Designing a minibinder against an RNA-binding protein from Hyphomicrobiales

Target sequence: MGRRGSSREPDAGDSGGLDTLRLDKWIWFARFQRAREACAELVRKGHVRVNGRRVTQPGSVVRIGDVLTLALPGETRVVEVISLAERREGSEAAAMLYRILESSSRQGRKND

Starting binder sequence: QRFSERDYRMFRRTLREALKEKGRKRKKSEKEVLRMARRYRRILRKNGLRLSKNAVYALVYFHLDQQ

Structure prediction before any mutation:
């Protein structure tokens, strides 16, 4: 009795097909770091908060509406997750994944 | 439409100023942060800005970390 390898279930449903995404992947898709491993490291080192709370598991999930605080080199950004993605695309698409709510940086005035 | 990043910046700045003037600069407990976040959200709603609880909570922590 063979089991049919059911090719694919057809309904990614309606547009809400993505409900969650791994935190490290989302950061990578949004292009806050160049390498996927740098994204995971940012999380593991405690440089990422989700909704105000520090998260150190790179595989933690994010949903649309979550707000991330990213302590990047030289700046901190607070961004709201506007969308999830299935793959990493160009910088224009990456910028559509989030909305910047705040940032604080010595870089912002670094030269002048 | 979903603005108003300018409006967000303006209200965030206003809240930060109010908290500084009142705050004693000591570390806040998590319960205090939650209360501040609720008040801030209410102020924002009265002024026509609707941010999610997640966003307000994150912004309160961000401003407290700025100290």
């Amino acid at each position: 009795m063979g089991r049919r390898g059911s090719s694919r279930e057809p309904d990614a449903g309606d547009s809400g097909g993505l409900d969650t995404l791994r935190l490290d992947k989302w950061i990578w898709f949004a292009r806050f770091q160049r390498a996927r491993e740098a994204c995971a490291e940012l999380v593991r080192k405690g440089h990422v908060r989700v909704n105000g709370r520090r998260v150190t598991q790179p595989g933690s999930v994010v949903r649309i509406g979550d707000v991330l605080t990213l302590a990047l080199p030289g700046e901190t950004r607070v961004v709201e997750v506007i969308s999830l993605a299935e793959r990493r695309e160009g910088s224009e698409a990456a910028a559509m994944l989030y909305r910047i709510l705040e940032s604080s940086s010595r870089q912002g005035r670094k030269n002048d | 439409q979903r603005f108003s990043e300018r409006d967000y910046r303006m209200f965030r700045r206003t809240l930060r100023e109010a908290l500084k003037e009142k705050g004693r600069k000591r570390k806040k407990s998590e319960k205090e942060v939650l209360r501040m976040a609720r008040r801030y959200r209410r102020i924002l709603r009265k002024n026509g800005l609707r941010l999610s609880k997640n966003a307000v909570y994150a912004l309160v922590y961000f401003h407290l970390d700025q100290q």

All structures here are computed, and the effects on binding are estimates that no experiment has tested.

The first variant, E30->D/A58->G/L59->F, alters a binder salt bridge to target R53 and the residues of helix 3 that rest against target V67 and V78. Predicted binding is reduced, and the binder cannot be placed reliably. A shorter acid, a helix-loosening glycine or a bulkier ring could each be responsible.

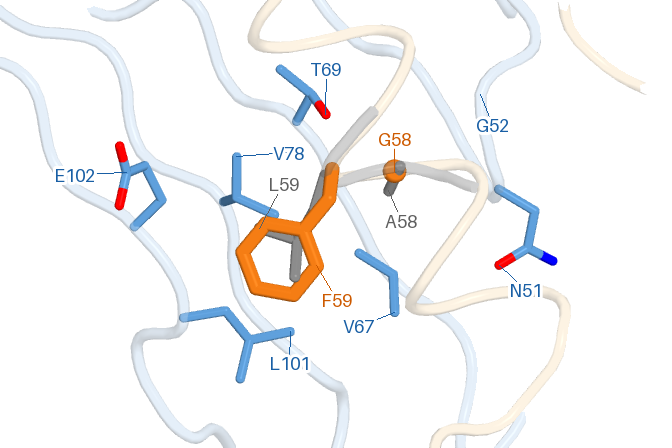
A58->G and L59->F near target V67 and V78, with old side chains gray, new ones orange and target residues blue. Throughout, dashed lines are the polar contacts of just the one model drawn; the text counts only contacts that most of the models share.

Again from the starting design, E5->Y/R12->S/N54->L replaces E5, which grazes target I100, R12, which pairs with target E102, and N54, which lies against target N51. It ranks lower and yields no dependable model of the complex. Serine cannot form the salt bridge, one possible cost.

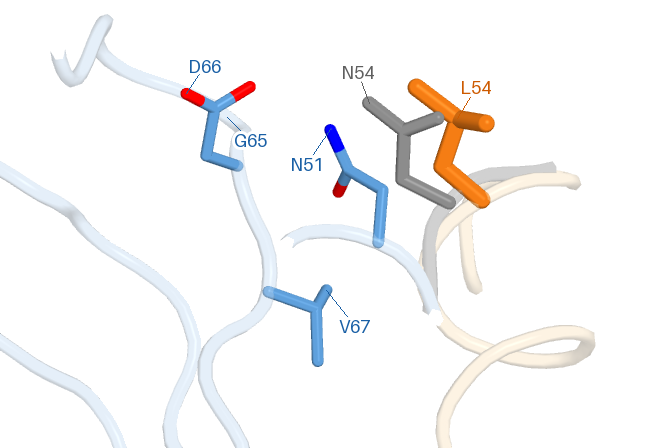
N54->L with target N51 and V67.

In F3->L/F62->H, the old F3 only brushes target R99, while F62 covers target T76, V78, E102 and S104. Predicted binding is improved, making this the best design so far. L3 has no lasting contact in this model, H62 keeps T76 and V78, and binder Y8 and Y57 loosen their contacts with target L101 and N51. Histidine may suit this partly polar patch, though the contacts show no obvious gain.

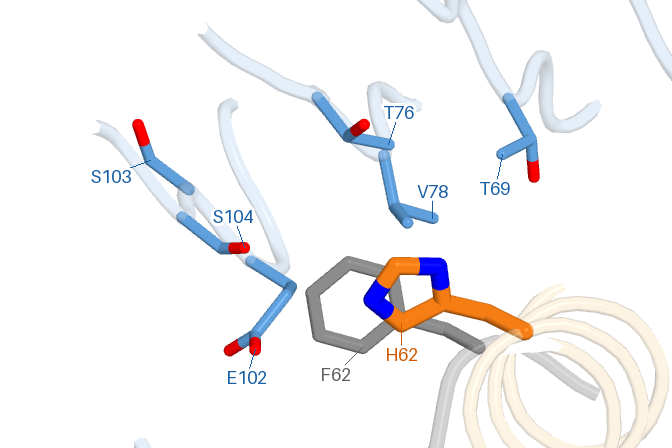
F62->H with target T76, V78, E102 and S104.

Next, S4->P/Y8->A changes a loop serine with no target partner and a tyrosine that just reaches target L101. The pair is predicted to stabilize the complex and is kept. Neither new residue engages the target; proline might help by stiffening the approach to helix 1.

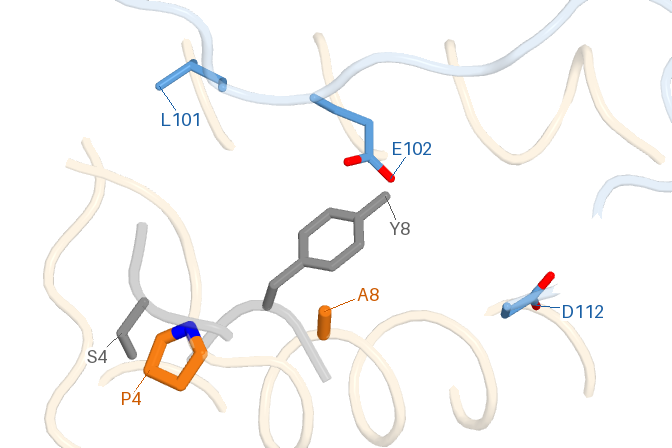
S4->P and Y8->A with target L101 and E102.

R24->G/Y57->E/A58->S involves a loop arginine without target contacts, a tyrosine skimming target N51 and G52, and an alanine against target N51 and V67. This variant ranks higher and becomes the best design so far. G24 and E57 make no persistent contact, while S58 stays against V67. A small polar residue plausibly fits there, but its share of the gain is unknown.

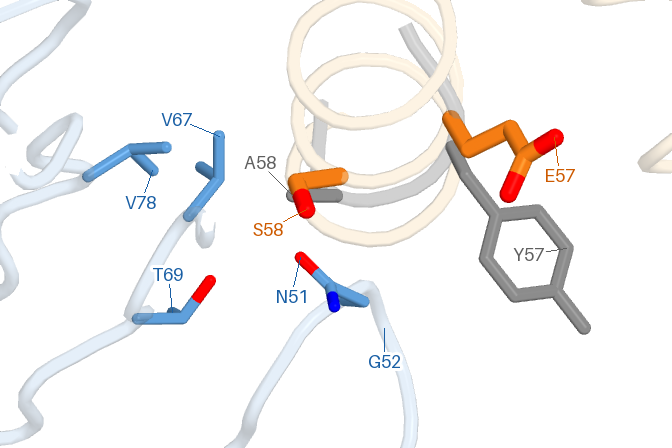
Y57->E and A58->S with target N51, G52 and V67.

R2->L/L3->V/H63->F follows. By now binder R2 leans on target I100, L3 makes a backbone hydrogen bond to I100 and touches target L101, and H63 hydrogen-bonds to target E102. The substitutions are predicted to impair binding and are dropped. L2 and V3 disengage, binder Q1 loses its backbone bond to I100, and F63 touches E102 without bonding to it. The release of the N-terminus probably outweighs a new contact between binder Y61 and target R49.

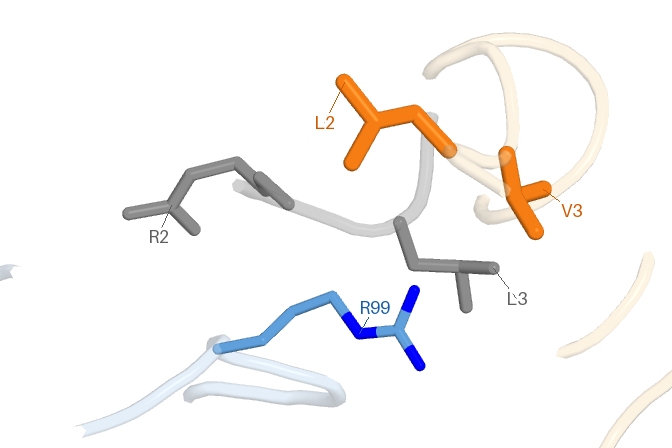
R2->L and L3->V near target R99, with the old binder superposed on the new pose.

A55->G/Y61->F/H62->E falls entirely in helix 3, where A55 lightly touches target V67 and L101, Y61 lies over target G52, and H62 contacts target T76 and V78 and hydrogen-bonds to S104. It ranks far lower, with no trustworthy placement of the binder. Glutamate may be repelled by target E102, and glycine may weaken the helix.

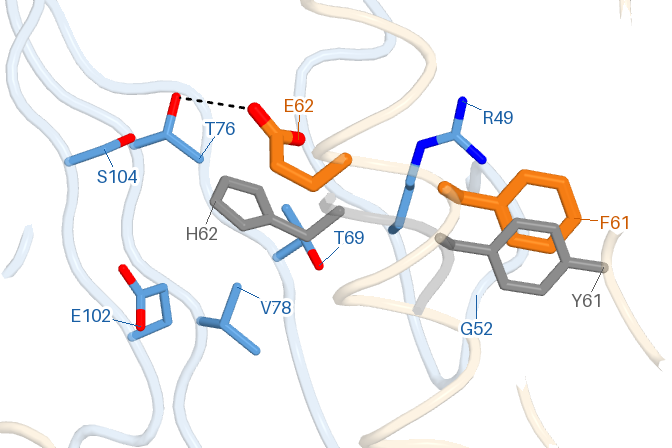
Y61->F and H62->E with target G52, T76, V78, E102 and S104.

With R2->N/P4->S/H62->F, the changes reach the arginine on target I100, a proline without target contacts and the histidine bonded to target S104. Predicted binding is reduced. F62 regains its original contacts but cannot make that bond, and N2 only grazes target R99. Binder Q1 leaves R99 and L3 loses its backbone bond to I100, so either region could account for the decline.

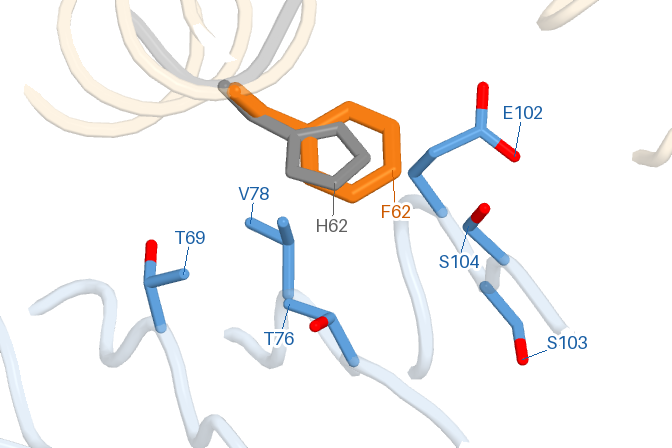
H62->F with target T76, V78, E102 and S104.

S52->N/Y61->E exchanges an unengaged loop serine and the tyrosine over target G52. The variant ranks lower, even though N52 hydrogen-bonds to the backbone of target G65 and E61 forms a salt bridge with target R49. Exposed polar pairs compete with water and may not repay the loss of the tyrosine.

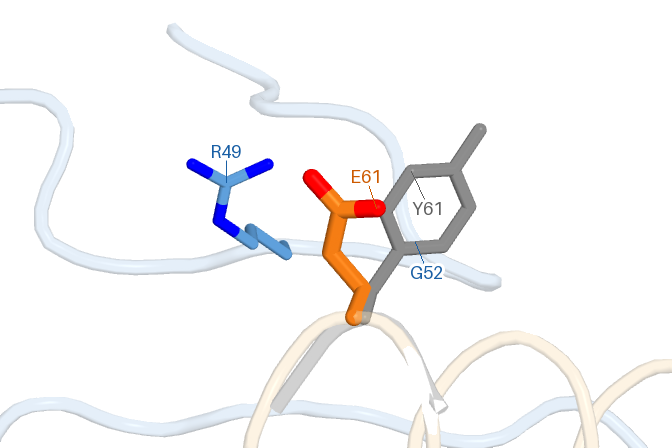
Y61->E with target R49 and G52.

Q1->M/L51->F/L59->W replaces Q1, which touches target R99 and bonds to the I100 backbone, L51, which brushes R99, and L59, which nestles among target V78, L101 and E102. Predicted binding is greatly reduced. The binder settles in a different position, and its first three residues let go. F51 meets R99 and L101, W59 hydrogen-bonds to E102, and binder F11 and R12 find new contacts. The larger rings may simply not fit the earlier arrangement.

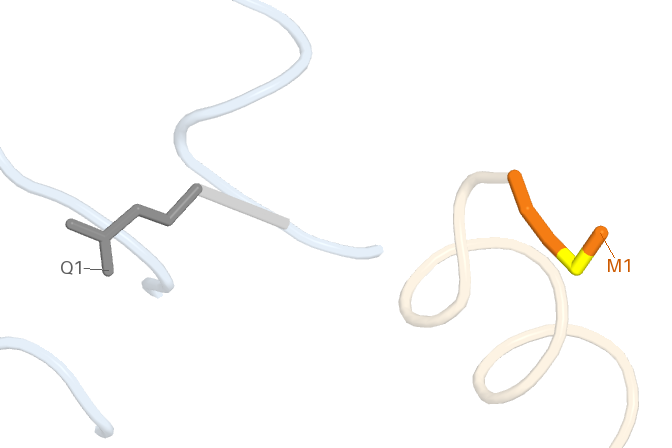
Q1->M, with the old binder superposed on the new pose and no target residue near enough to draw.

Two binder arginines change in R2->K/R12->W, the first resting on target I100 and the second paired with target E102. This is predicted to destabilize the complex substantially. K2 retains I100, and W12 touches and hydrogen-bonds to E102, but the salt bridge is gone, as are the links from binder L59 and H63 to E102. That acid likely prefers a positive partner.

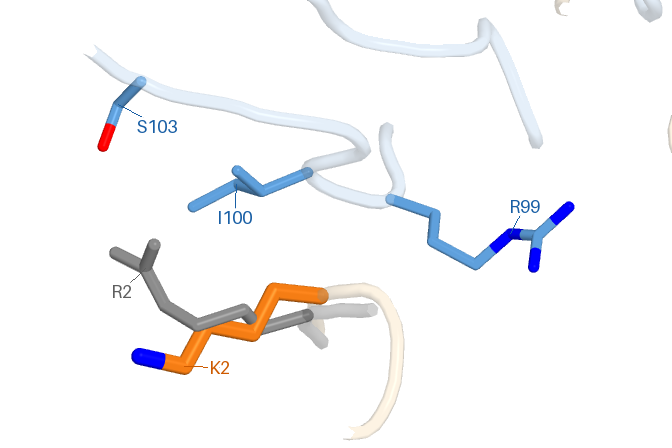
R2->K with target R99, I100 and S103.

L3->F/Y61->N alters the leucine beside target I100 and L101 and the tyrosine over target G52. It ranks much lower. F3 preserves the leucine's contacts, but N61 scarcely reaches G52, and binder L59 and H63 again lose their links to target E102. Glycine leaves its backbone exposed, and asparagine may be too small to cover it.

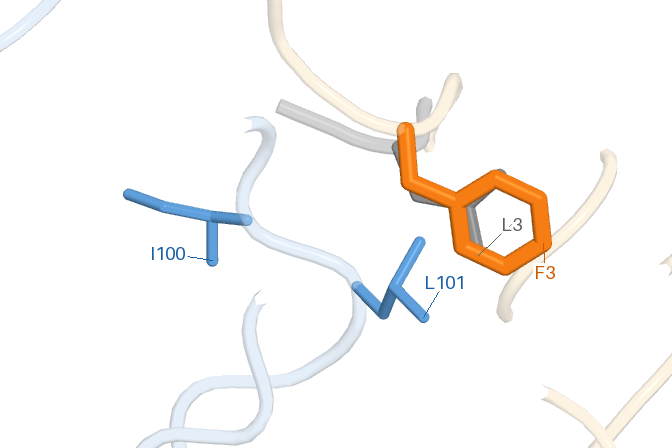
L3->F with target I100 and L101.

S52->R/Y61->S revisits the free loop serine and the tyrosine on target G52. Predicted binding is sharply reduced. R52 gains a salt bridge to target E80, but S61 hardly touches G52 and binder N54 comes away from target V67. Losing the ring is again a plausible cause, although Y61 is never changed alone.

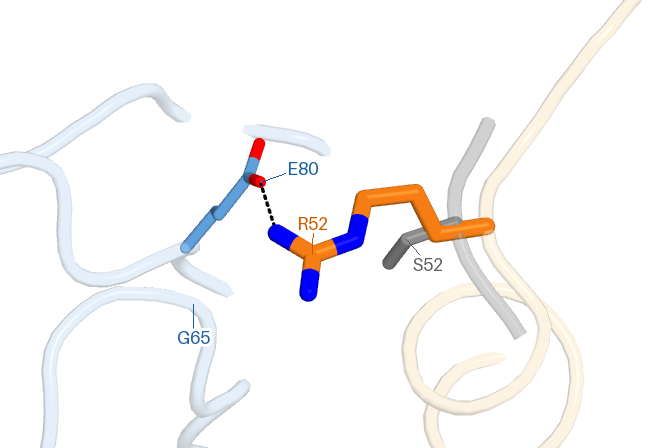
S52->R with target G65 and E80.

F11->V/K27->H/K46->R changes residues in helix 1, a loop and helix 2, none in regular contact with the target. Predicted binding is improved, and the variant is adopted. The new residues also stay clear, and binder H63 loses its hydrogen bond to target E102, so the contacts do not explain the gain.

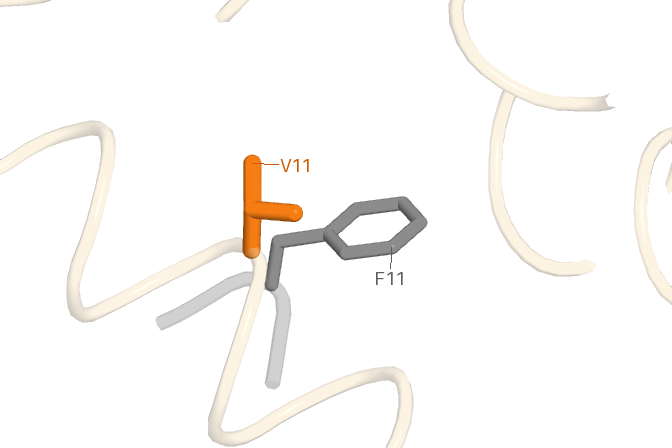
F11->V, with no target residue near enough to draw.

The single substitution L15->I concerns a helix 1 residue with no target partner. It ranks higher and is carried forward. I15 has no partner either, suggesting an indirect effect, perhaps on the binder's own packing.

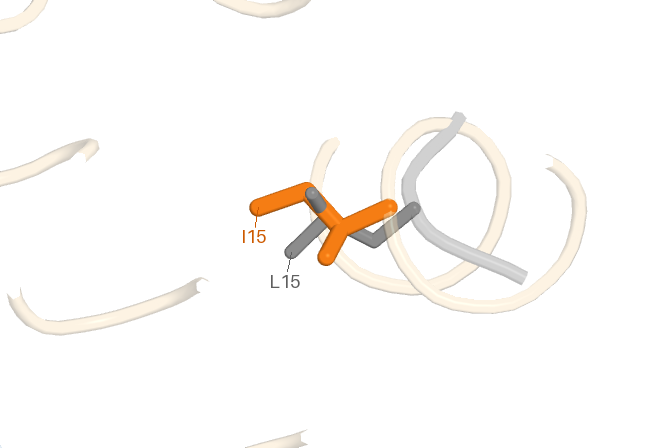
L15->I, with no target residue within drawing distance.

T14->V/E17->K/Y40->F/L44->F alters positions in helices 1 and 2 that make no sustained target contact. The set is predicted to improve binding and is kept. The replacements remain off the interface. Their mostly more hydrophobic side chains might firm up the fold, but none can be credited individually.

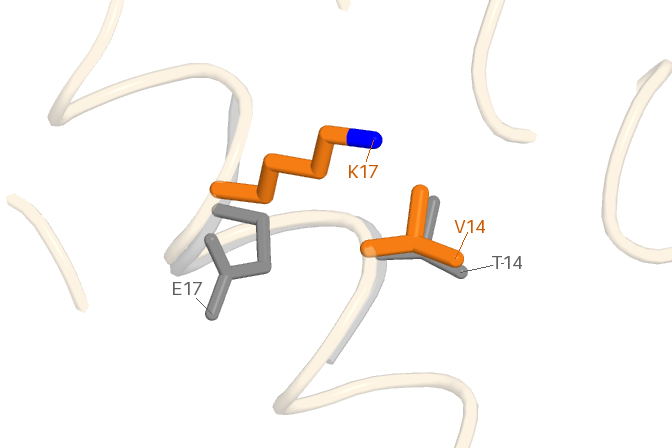
T14->V and E17->K, with no target residue close enough to show.

That last variant is the best overall, ranking far above the start with a confidently predicted interface.

Final binder sequence: QRLPERDARMVRRVIRKALKEKGGKRHKSEKEVLRMARRFRRIFRRNGLRLSKNAVESLVYHHLDQQ

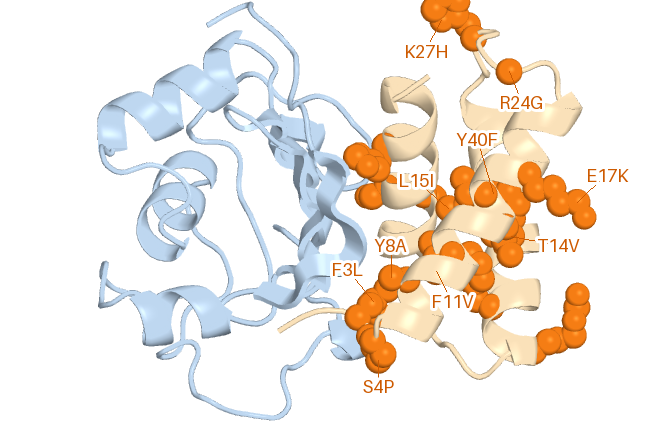
The final complex, with the target pale blue, the binder pale orange and side chains that differ from the start as orange spheres.

The predictions favor a binder that lays helix 3 across the target's strands and runs its N-terminus alongside target I100. Binder Q1 and L3 hydrogen-bond backbone to backbone with I100, Q1 also bonds to the target M96 backbone, R2 rests on I100, and L3 contacts target L101. Helix 1 supplies the positive R12 for target E102.

On helix 3, the favored residues are leucine at 59 for the hydrophobic target V78 and L101, tyrosine at 61 over target G52, and histidine at 62, which covers target T76 and V78 while bonding to S104. Small polar N54 and S58 flank target V67 and hydrogen-bond to target N51 and the G52 backbone, respectively, and the acidic D65 pairs with target R49.

Since most substitutions come in groups, the cautions are tentative. The models disfavor variants that detach the N-terminus, remove the charge at 12, enlarge 59, replace Y61 or H62, or put glycine in helix 3. Extra polar contacts from 52 do not make up for losing Y61. With the interface in place, the predicted gains come from changes to residues that do not touch the target.